# Fitting a helical minibinder to a hemerythrin domain

The binder covers a mostly helical face of a hemerythrin domain-containing protein from Acidithiobacillaceae. One end of this surface is rich in methionine and small nonpolar residues; the rest carries arginines, glutamines and a lysine. Nothing here was tested at the bench: structures and binding outcomes alike are computed.

Target sequence: MHQIGEAAAPSFTAPVAMLRACHQRILQQCDTLERLPSYIAEHGADEQVRQAAGKILRYFSQAGLAHHEDEEEQLFPWLLAQPTFPEDLRKMLRNLIQEHRQLDAAWAELAPDLRVLEAGGQIRWLHIAPFVTIHRRHIVVENEHIFPVAEALLDAETAQRIGMQMAERRRLGGES

Starting binder: SKKEEMEKVFETASKQYKELEKEANALYAKVDELAKEGGSEASKEAMKARNEINDVANEGLDALWKVYAKYLRSQ

Modelled complex:
């Protein structure tokens, strides 16, 4: 389902719900990325391609990076510290962290091509497959295996602390 | 009270988020229909709709983060 987030309203009190919402944004970017090669082959790098490239670049340079930092700096270390966190999931969590490095490398290959497209230039090959494929599998593992356990283990005090750290990472200033 | 004021802010933000979610879902439905239609013009319209989805979904998530941060500070 194409949703901005999966959180039940009004469940803004759970940091995992915010992470699930971020996953929907990532998947939406991946949907667009997957369409770009065939679109460019048919239409060239037109105005829609320039806009798509710019929006994807902006997302992953800011919000996408913050998402992985939320997990690596806050959520995953806390999970690993819990005695009740399942042993088989500990290996899975370490693999997810390594996948963040693979995504960093895939982004380093993809981002320059997107910058050329945003500037209205031509590209020979758009390196999307590693970035999209790893993200889709990565998100499934987190949503289906890690996040449900995190939701069950988080207490209100910890959820507030982690949520505050995530908000601070984004330098959020609220009005009214 | 401050707690009652924050509850009203959450209700408003939750409604805004849901409205943006409906808009994004409608755009996805449009993309799906255009894909079934096929052709060069439909392909252009589908990519334009995908760019609109990006704007709508980004606006929604940004709004949600701002409300969440205010909620957390009110605790």
């Amino acid at each position: 389902m194409h949703q901005i987030g999966e959180a039940a309203a009004p469940s803004f009190t759970a940091p995992v719900a915010m992470l699930r919402a971020c996953h929907q944004r990532i998947l939406q970017q991946c949907d667009t990325l997957e369409r770009l090669p065939s679109y460019i082959a048919e239409h060239g790098a037109d105005e829609q391609v320039r806009q798509a490239a710019g929006k994807i670049l902006r997302y992953f340079s800011q919000a996408g990076l913050a998402h992985h930092e939320d997990e690596e700096e806050q959520l995953f270390p806390w999970l690993l510290a819990q005695p009740t966190f399942p042993e088989d999931l500990r290996k899975m969590l370490r693999n997810l962290i390594q996948e963040h490095r693979q995504l960093d490398a895939a982004w380093a290959e993809l981002a320059p091509d997107l910058r050329v497209l945003e500037a209205g230039g031509q590209i020979r090959w758009l390196h999307i497959a590693p970035f999209v494929t790893i993200h889709r599998r990565h998100i499934v593992v987190e949503n289906e295996h890690i996040f449900p356990v995190a939701e069950a283990l988080l207490d209100a005090e910890t959820a507030q602390r982690i949520g505050m750290q995530m908000a601070e990472r984004r330098r959020l200033g609220g009005e009214s | 009270s401050k707690k009652e004021e924050m509850e009203k802010v959450f209700e408003t933000a939750s409604k805004q988020y849901k409205e943006l979610e409906k808009e994004a879902n409608a755009l996805y439905a449009k993309v799906d229909e255009l894909a079934k239609e096929g052709g060069s013009e439909a392909s252009k319209e589908a990519m334009k709709a995908r760019n609109e989805i990006n704007d709508v979904a980004n606006e929604g998530l940004d709004a949600l983060w701002k409300v969440y941060a205010k909620y957390l500070r009110s605790q």

The 75-residue binder has two helices, and the second makes most of the contacts. All replacements are in the binder, and each trial is compared with the best so far, the working design.

## Trial 1: D32Y + L61Y

Binder Asp32 grazes target His2, while Leu61 rests against target Ala21, Cys22 and Arg25. By the model's reckoning, the variant binds about as well as the working design. Tyr32 finds no lasting partner, Tyr61 keeps the leucine's neighbours, and binder Asn58 gains a hydrogen bond to target Arg25. The site seems to accept a ring without rewarding it.

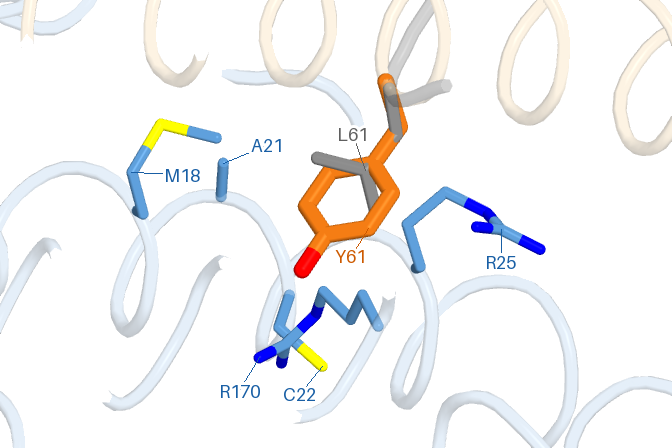
L61Y beside target Ala21, Cys22 and Arg25, with the old side chain gray, the new one orange and target residues blue. Each close-up shows one of several predicted models, with close polar atoms joined by dashes; the text goes by what most predictions agree on, which may be fewer bonds.

## Trial 2: K18I + V67I

Binder Lys18 has no stable contact, and Val67 leans on target Phe12. With these replacements, predicted binding stays level. Ile18 remains off the interface and Ile67 still meets only Phe12, so the extra methylene apparently finds little to cover.

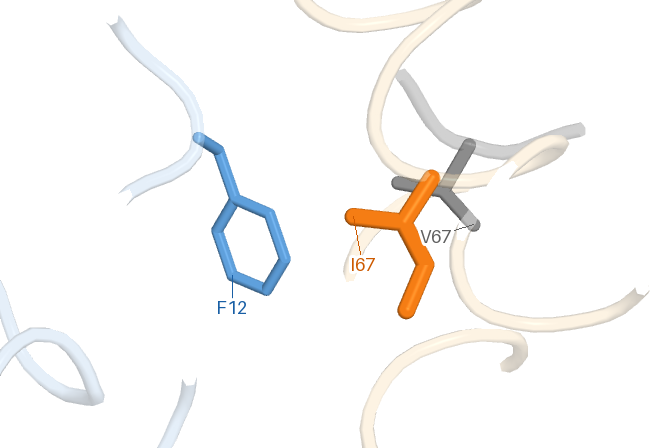
V67I next to target Phe12.

## Trial 3: N58D + W65F

Binder Asn58 brushes target Arg25; Trp65 lies among target Met18, Met166, Ala167, Arg170 and Leu172. Computed affinity shows no real departure from the working design. Asp58 forms a salt bridge with Arg25, while the smaller Phe65 gains target Cys22 and loses Ala167 and Leu172. Gains and losses might cancel, or each might be negligible.

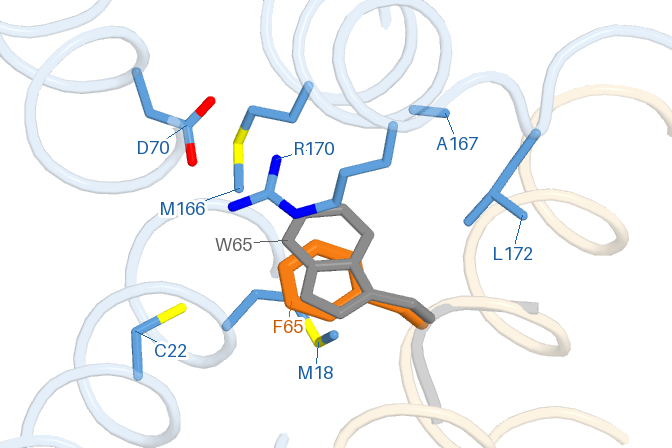
W65F among target Met18, Cys22, Met166, Arg170 and Leu172.

## Trial 4: W65F + K70A

The tryptophan replacement now comes with one at binder Lys70, which skims target Glu175 and Ser176. The model rates this variant on a par with the working design. Phe65 makes the same exchange of neighbours, and Ala70 has no steady contact. Either aromatic ring seems adequate for this largely nonpolar patch.

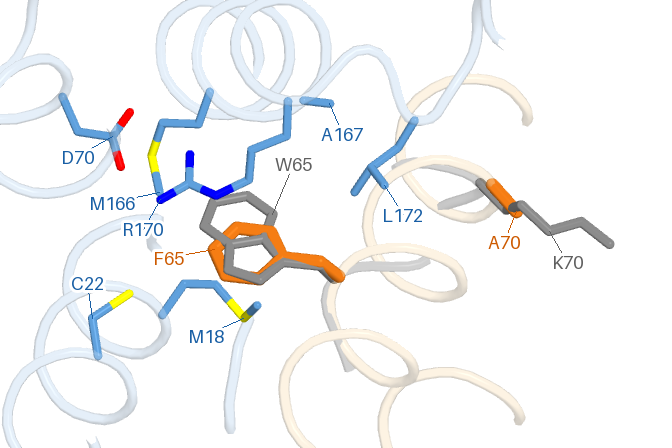
W65F + K70A, with target Met18, Met166, Arg170 and Leu172.

## Trial 5: K70H

Here binder Lys70, at the fringe of target Glu175 and Ser176, changes alone. The binder is expected to hold the target about as tightly as before. His70 settles against Glu175, but binder Leu64 loses target Phe12 and Tyr71 loses target Thr13. The target's tail may be too mobile to offer much purchase.

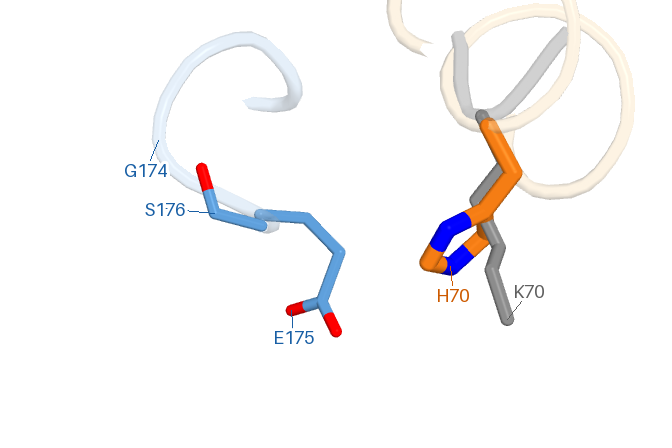
K70H near target Gly174, Glu175 and Ser176.

## Trial 6: N58D

This isolates the replacement of binder Asn58, which only just reaches target Arg25. Predicted affinity is essentially unchanged. The salt bridge forms again, while binder Phe10 loses target Phe12 and Leu61 loses target Cys22. Pairing charges costs both their bound water, which may cancel the attraction.

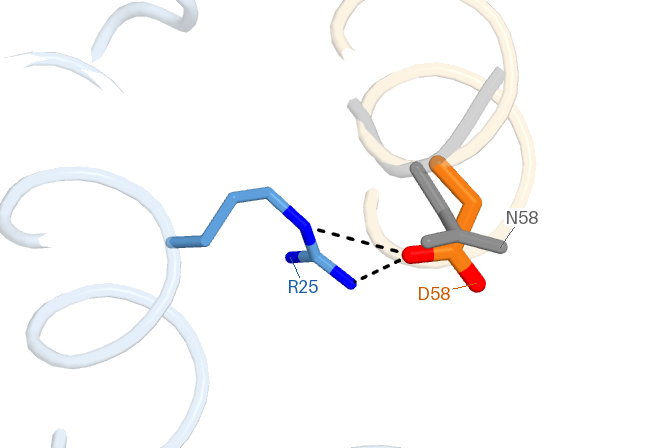
N58D beside target Arg25.

## Trial 7: N25S + A69S

Binder Asn25 lightly touches target His2 and Gln3, and Ala69 sits against target Leu172. In the model's estimate, the variant matches the working design. Ser25 has no regular partner; Ser69 keeps Leu172 and hydrogen-bonds to its backbone. Binder Phe10, Leu64 and Tyr68 lose target Phe12. The new bond may simply replace one to water.

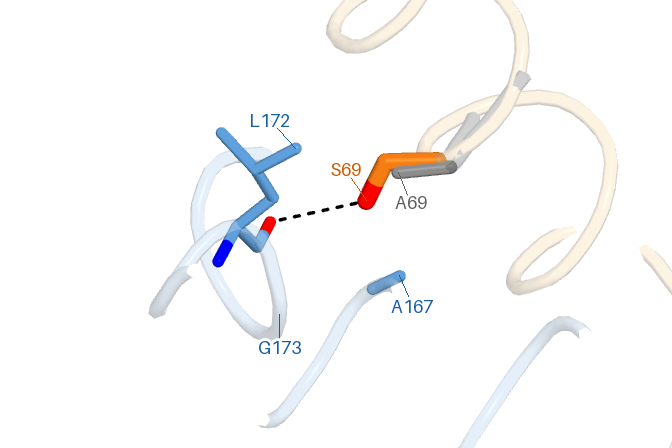
A69S with target Ala167, Leu172 and Gly173.

## Trial 8: L20Y

Binder Leu20, on the first helix, makes no sustained contact with the target. After replacement, binding is predicted to be much the same. Tyr20 makes none either, the likely reason. Target Phe12 again loses its binder partners Phe10, Leu64 and Tyr68, suggesting that those contacts are dispensable.

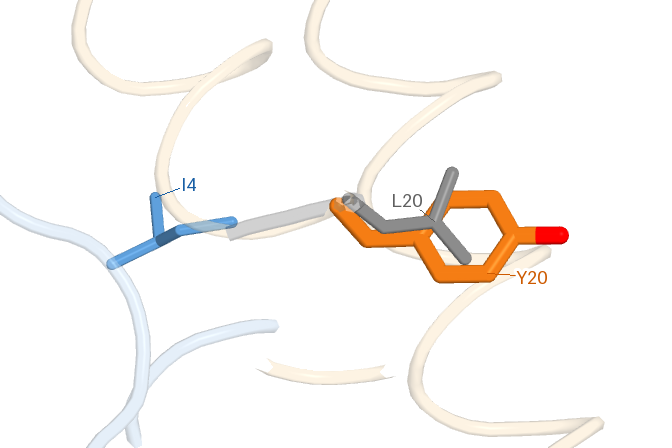
L20Y, shown with target Ile4.

## Trial 9: Q16E + K70A

Binder Gln16 is clear of the target, and Lys70 has its glancing contact with target Glu175 and Ser176. The affinity prediction hardly moves. Neither new residue engages the target, so the shift toward negative charge probably goes unfelt. The working design is still the starting sequence.

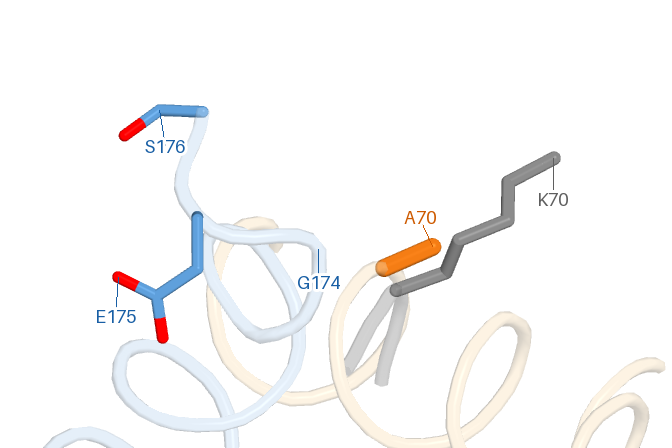
K70A near target Gly174, Glu175 and Ser176.

## Trial 10: A57M

Binder Ala57, midway along the second helix, touches target Arg25. By the model's reckoning, the variant is a stronger binder, and it becomes the working design. Met57 keeps Arg25 and extends to target Gln28. Long polar side chains have nonpolar stems, and a flexible methionine can plausibly cover these where alanine falls short.

The first helix also gains contacts: binder Tyr17 with target Ala21, Lys18 with target Ala7, and Asn25 with target Ile4. Some of the benefit may therefore be indirect.

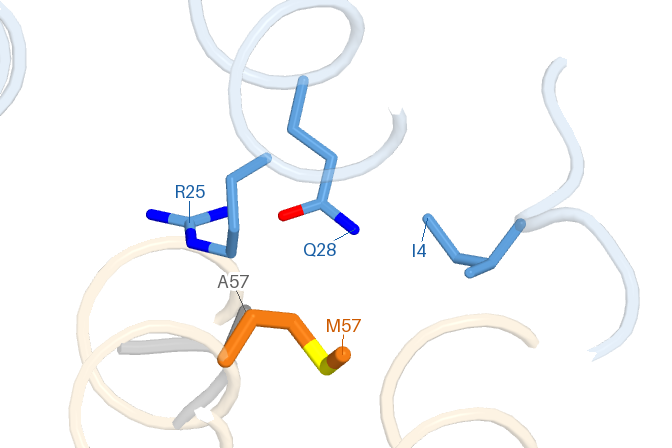
A57M with target Ile4, Arg25 and Gln28.

## Trial 11: N58T

In the new working design, binder Asn58 hydrogen-bonds to target Arg25. With threonine there, the binder is predicted to hold on equally well. Thr58 preserves the bond, its hydroxyl presumably standing in for the amide. First-helix contacts with target Ile4 and Ala7 lapse at no evident cost.

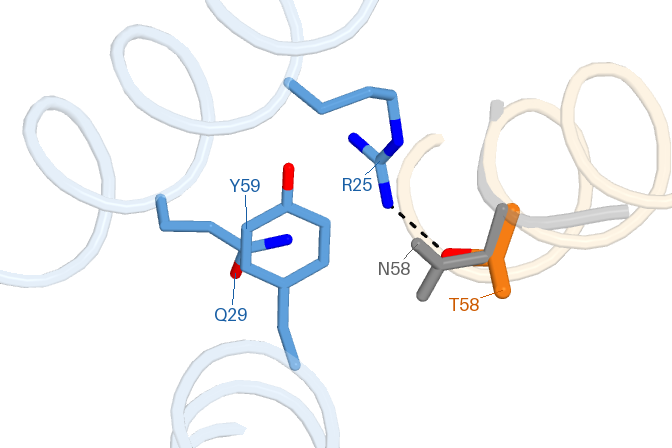
N58T among target Arg25, Gln29 and Tyr59.

## Trial 12: N58D + W65F

This pair returns with Met57 present. Binder Asn58 is bonded to target Arg25, and Trp65 occupies the patch around target Met18 and Met166. Modelled affinity stays close to that of the working design. Asp58 makes its salt bridge; Phe65 gains target Cys22 and loses Ala167, this time retaining Leu172. The neighbouring methionine does not appear to make the pair more useful.

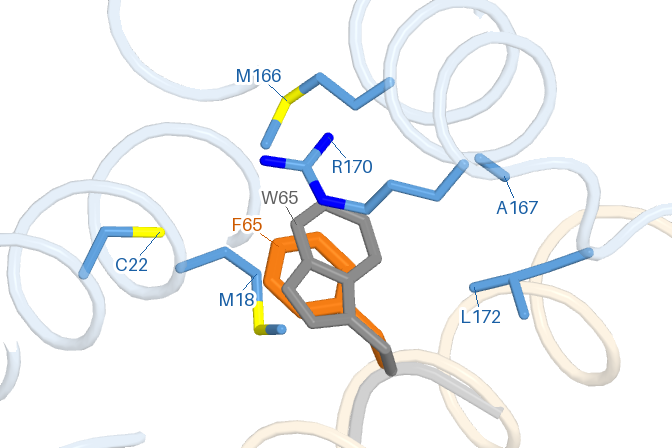
W65F surrounded by target Met18, Cys22, Met166, Arg170 and Leu172.

## Trial 13: K18A + E52F

Binder Lys18 now contacts target Ala7, while Glu52 has no steady partner on the target. The model judges this variant the tighter binder, and both replacements join A57M in the working design.

Neither Ala18 nor Phe52 holds any contact with the target, so their own contacts cannot explain the result. Elsewhere, binder Glu21 moves from target Ile4 to Gln24, Tyr28 hydrogen-bonds to target Arg25, and Asp32 forms a salt bridge with target Arg35. The first helix may be seated better, but neither replacement can be credited alone.

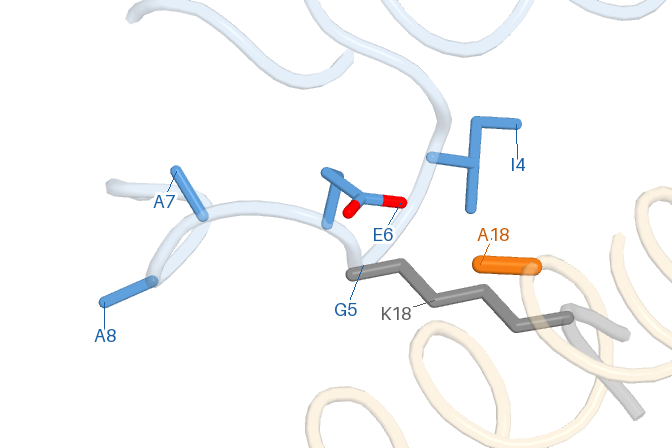
K18A beside the target segment from Ile4 to Ala8.

## Trial 14: L61M

Binder Leu61 still lies against target Ala21, Cys22 and Arg25. Following the replacement, binding is expected to be about as tight. Met61 keeps Ala21 and Cys22 but lets go of Arg25, and hydrogen bonds to target Gln28 and Thr32 change hands. As with tyrosine, covering the small residues seems sufficient.

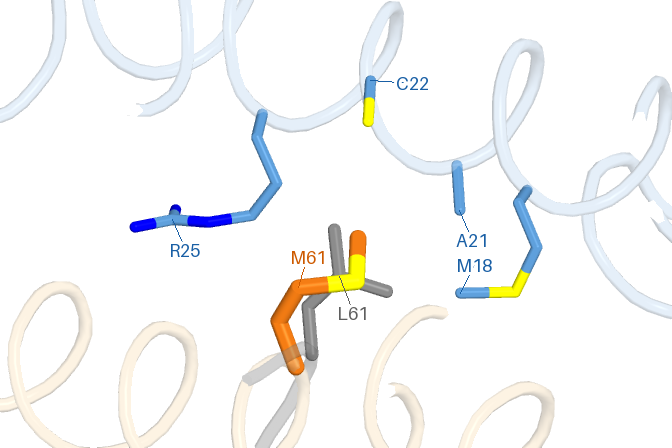
L61M with target Met18, Ala21, Cys22 and Arg25.

## Trial 15: K2E + Y28F

Binder Lys2 is away from the interface; Tyr28 rests on target Gln28 and hydrogen-bonds to target Arg25. Computed affinity remains comparable. Glu2 stays out of contact, and Phe28 keeps Gln28 while losing the bond. The hydroxyl looks expendable, perhaps because the backbone of binder Asn54 now also bonds to Arg25.

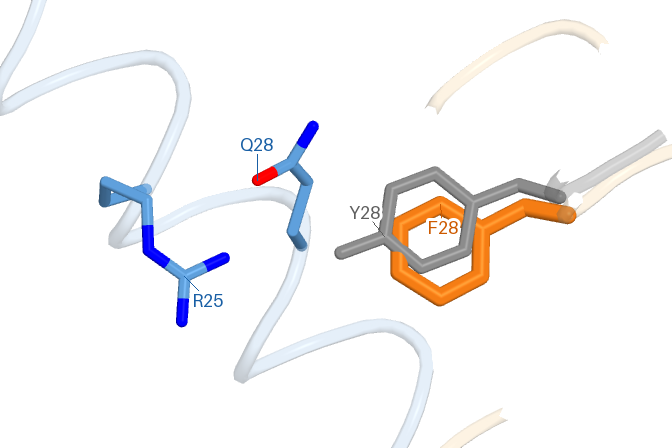
Y28F beside target Arg25 and Gln28.

## Trial 16: D55G + N58F

Binder Asp55 forms a salt bridge with target Lys55, and Asn58 hydrogen-bonds to target Arg25. The model puts the variant level with the working design. Gly55 scarcely reaches the lysine, whereas Phe58 spreads across target Arg25, Gln29, Lys55 and Tyr59. Broader packing may offset the lost polar bonds and glycine's poor helix propensity, though the pair cannot be separated.

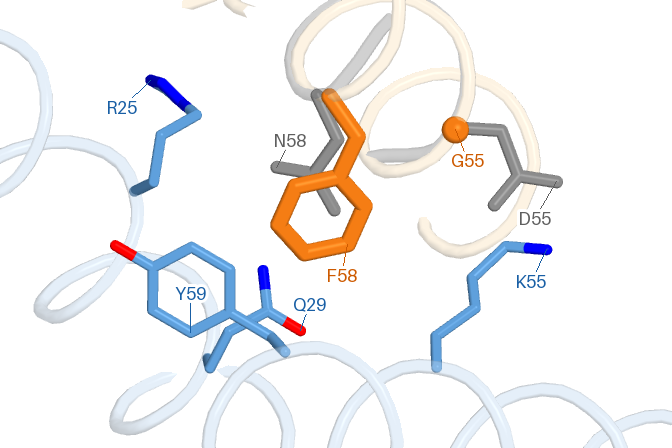
D55G + N58F among target Arg25, Gln29, Lys55 and Tyr59.

## The final design

The best design is that of trial 13, carrying K18A + E52F + A57M. It is predicted to bind far better than the start, with a confidently modelled interface.

Final binder: SKKEEMEKVFETASKQYAELEKEANALYAKVDELAKEGGSEASKEAMKARNFINDVMNEGLDALWKVYAKYLRSQ

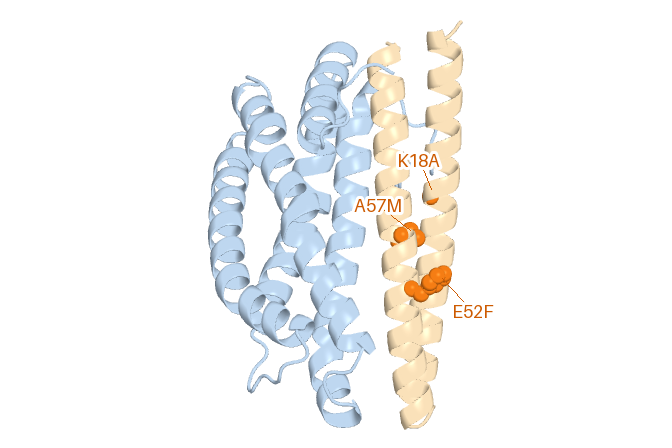
The final complex, with the target pale blue, the binder pale orange and side chains that differ from the start as orange spheres.

## What this target wants

The predictions favor a helix with nonpolar side chains at one end and mostly polar ones at the other. Binder Leu61, Leu64, Trp65, Tyr68 and Leu72 cover the patch running from target Cys22 and Met18 to Met164 and Met166. Position 61 accepts leucine, methionine or tyrosine, and 65 accepts tryptophan or phenylalanine. At 57, methionine is favored over alanine against target Arg25, although its Gln28 contact does not persist in the final model.

Toward the other end, binder Ser43 hydrogen-bonds to target His43, Asn51 to Gln48, and Asn54 to Arg25 and Thr32, while Met47 lies against target Leu36 and Tyr39. None of these was varied, so their ideal side chains remain open. Binder Asp32 and Asp55 pair with target Arg35 and Lys55. Ala18 and Phe52 are favored together, apparently indirectly.

No trial is predicted to weaken binding clearly, so what to avoid is mainly unrewarded effort: adding a salt bridge at binder position 58, reaching for the target's tail from 69 or 70, or enlarging 67 against target Phe12. A new contact alone is no assurance of better predicted binding.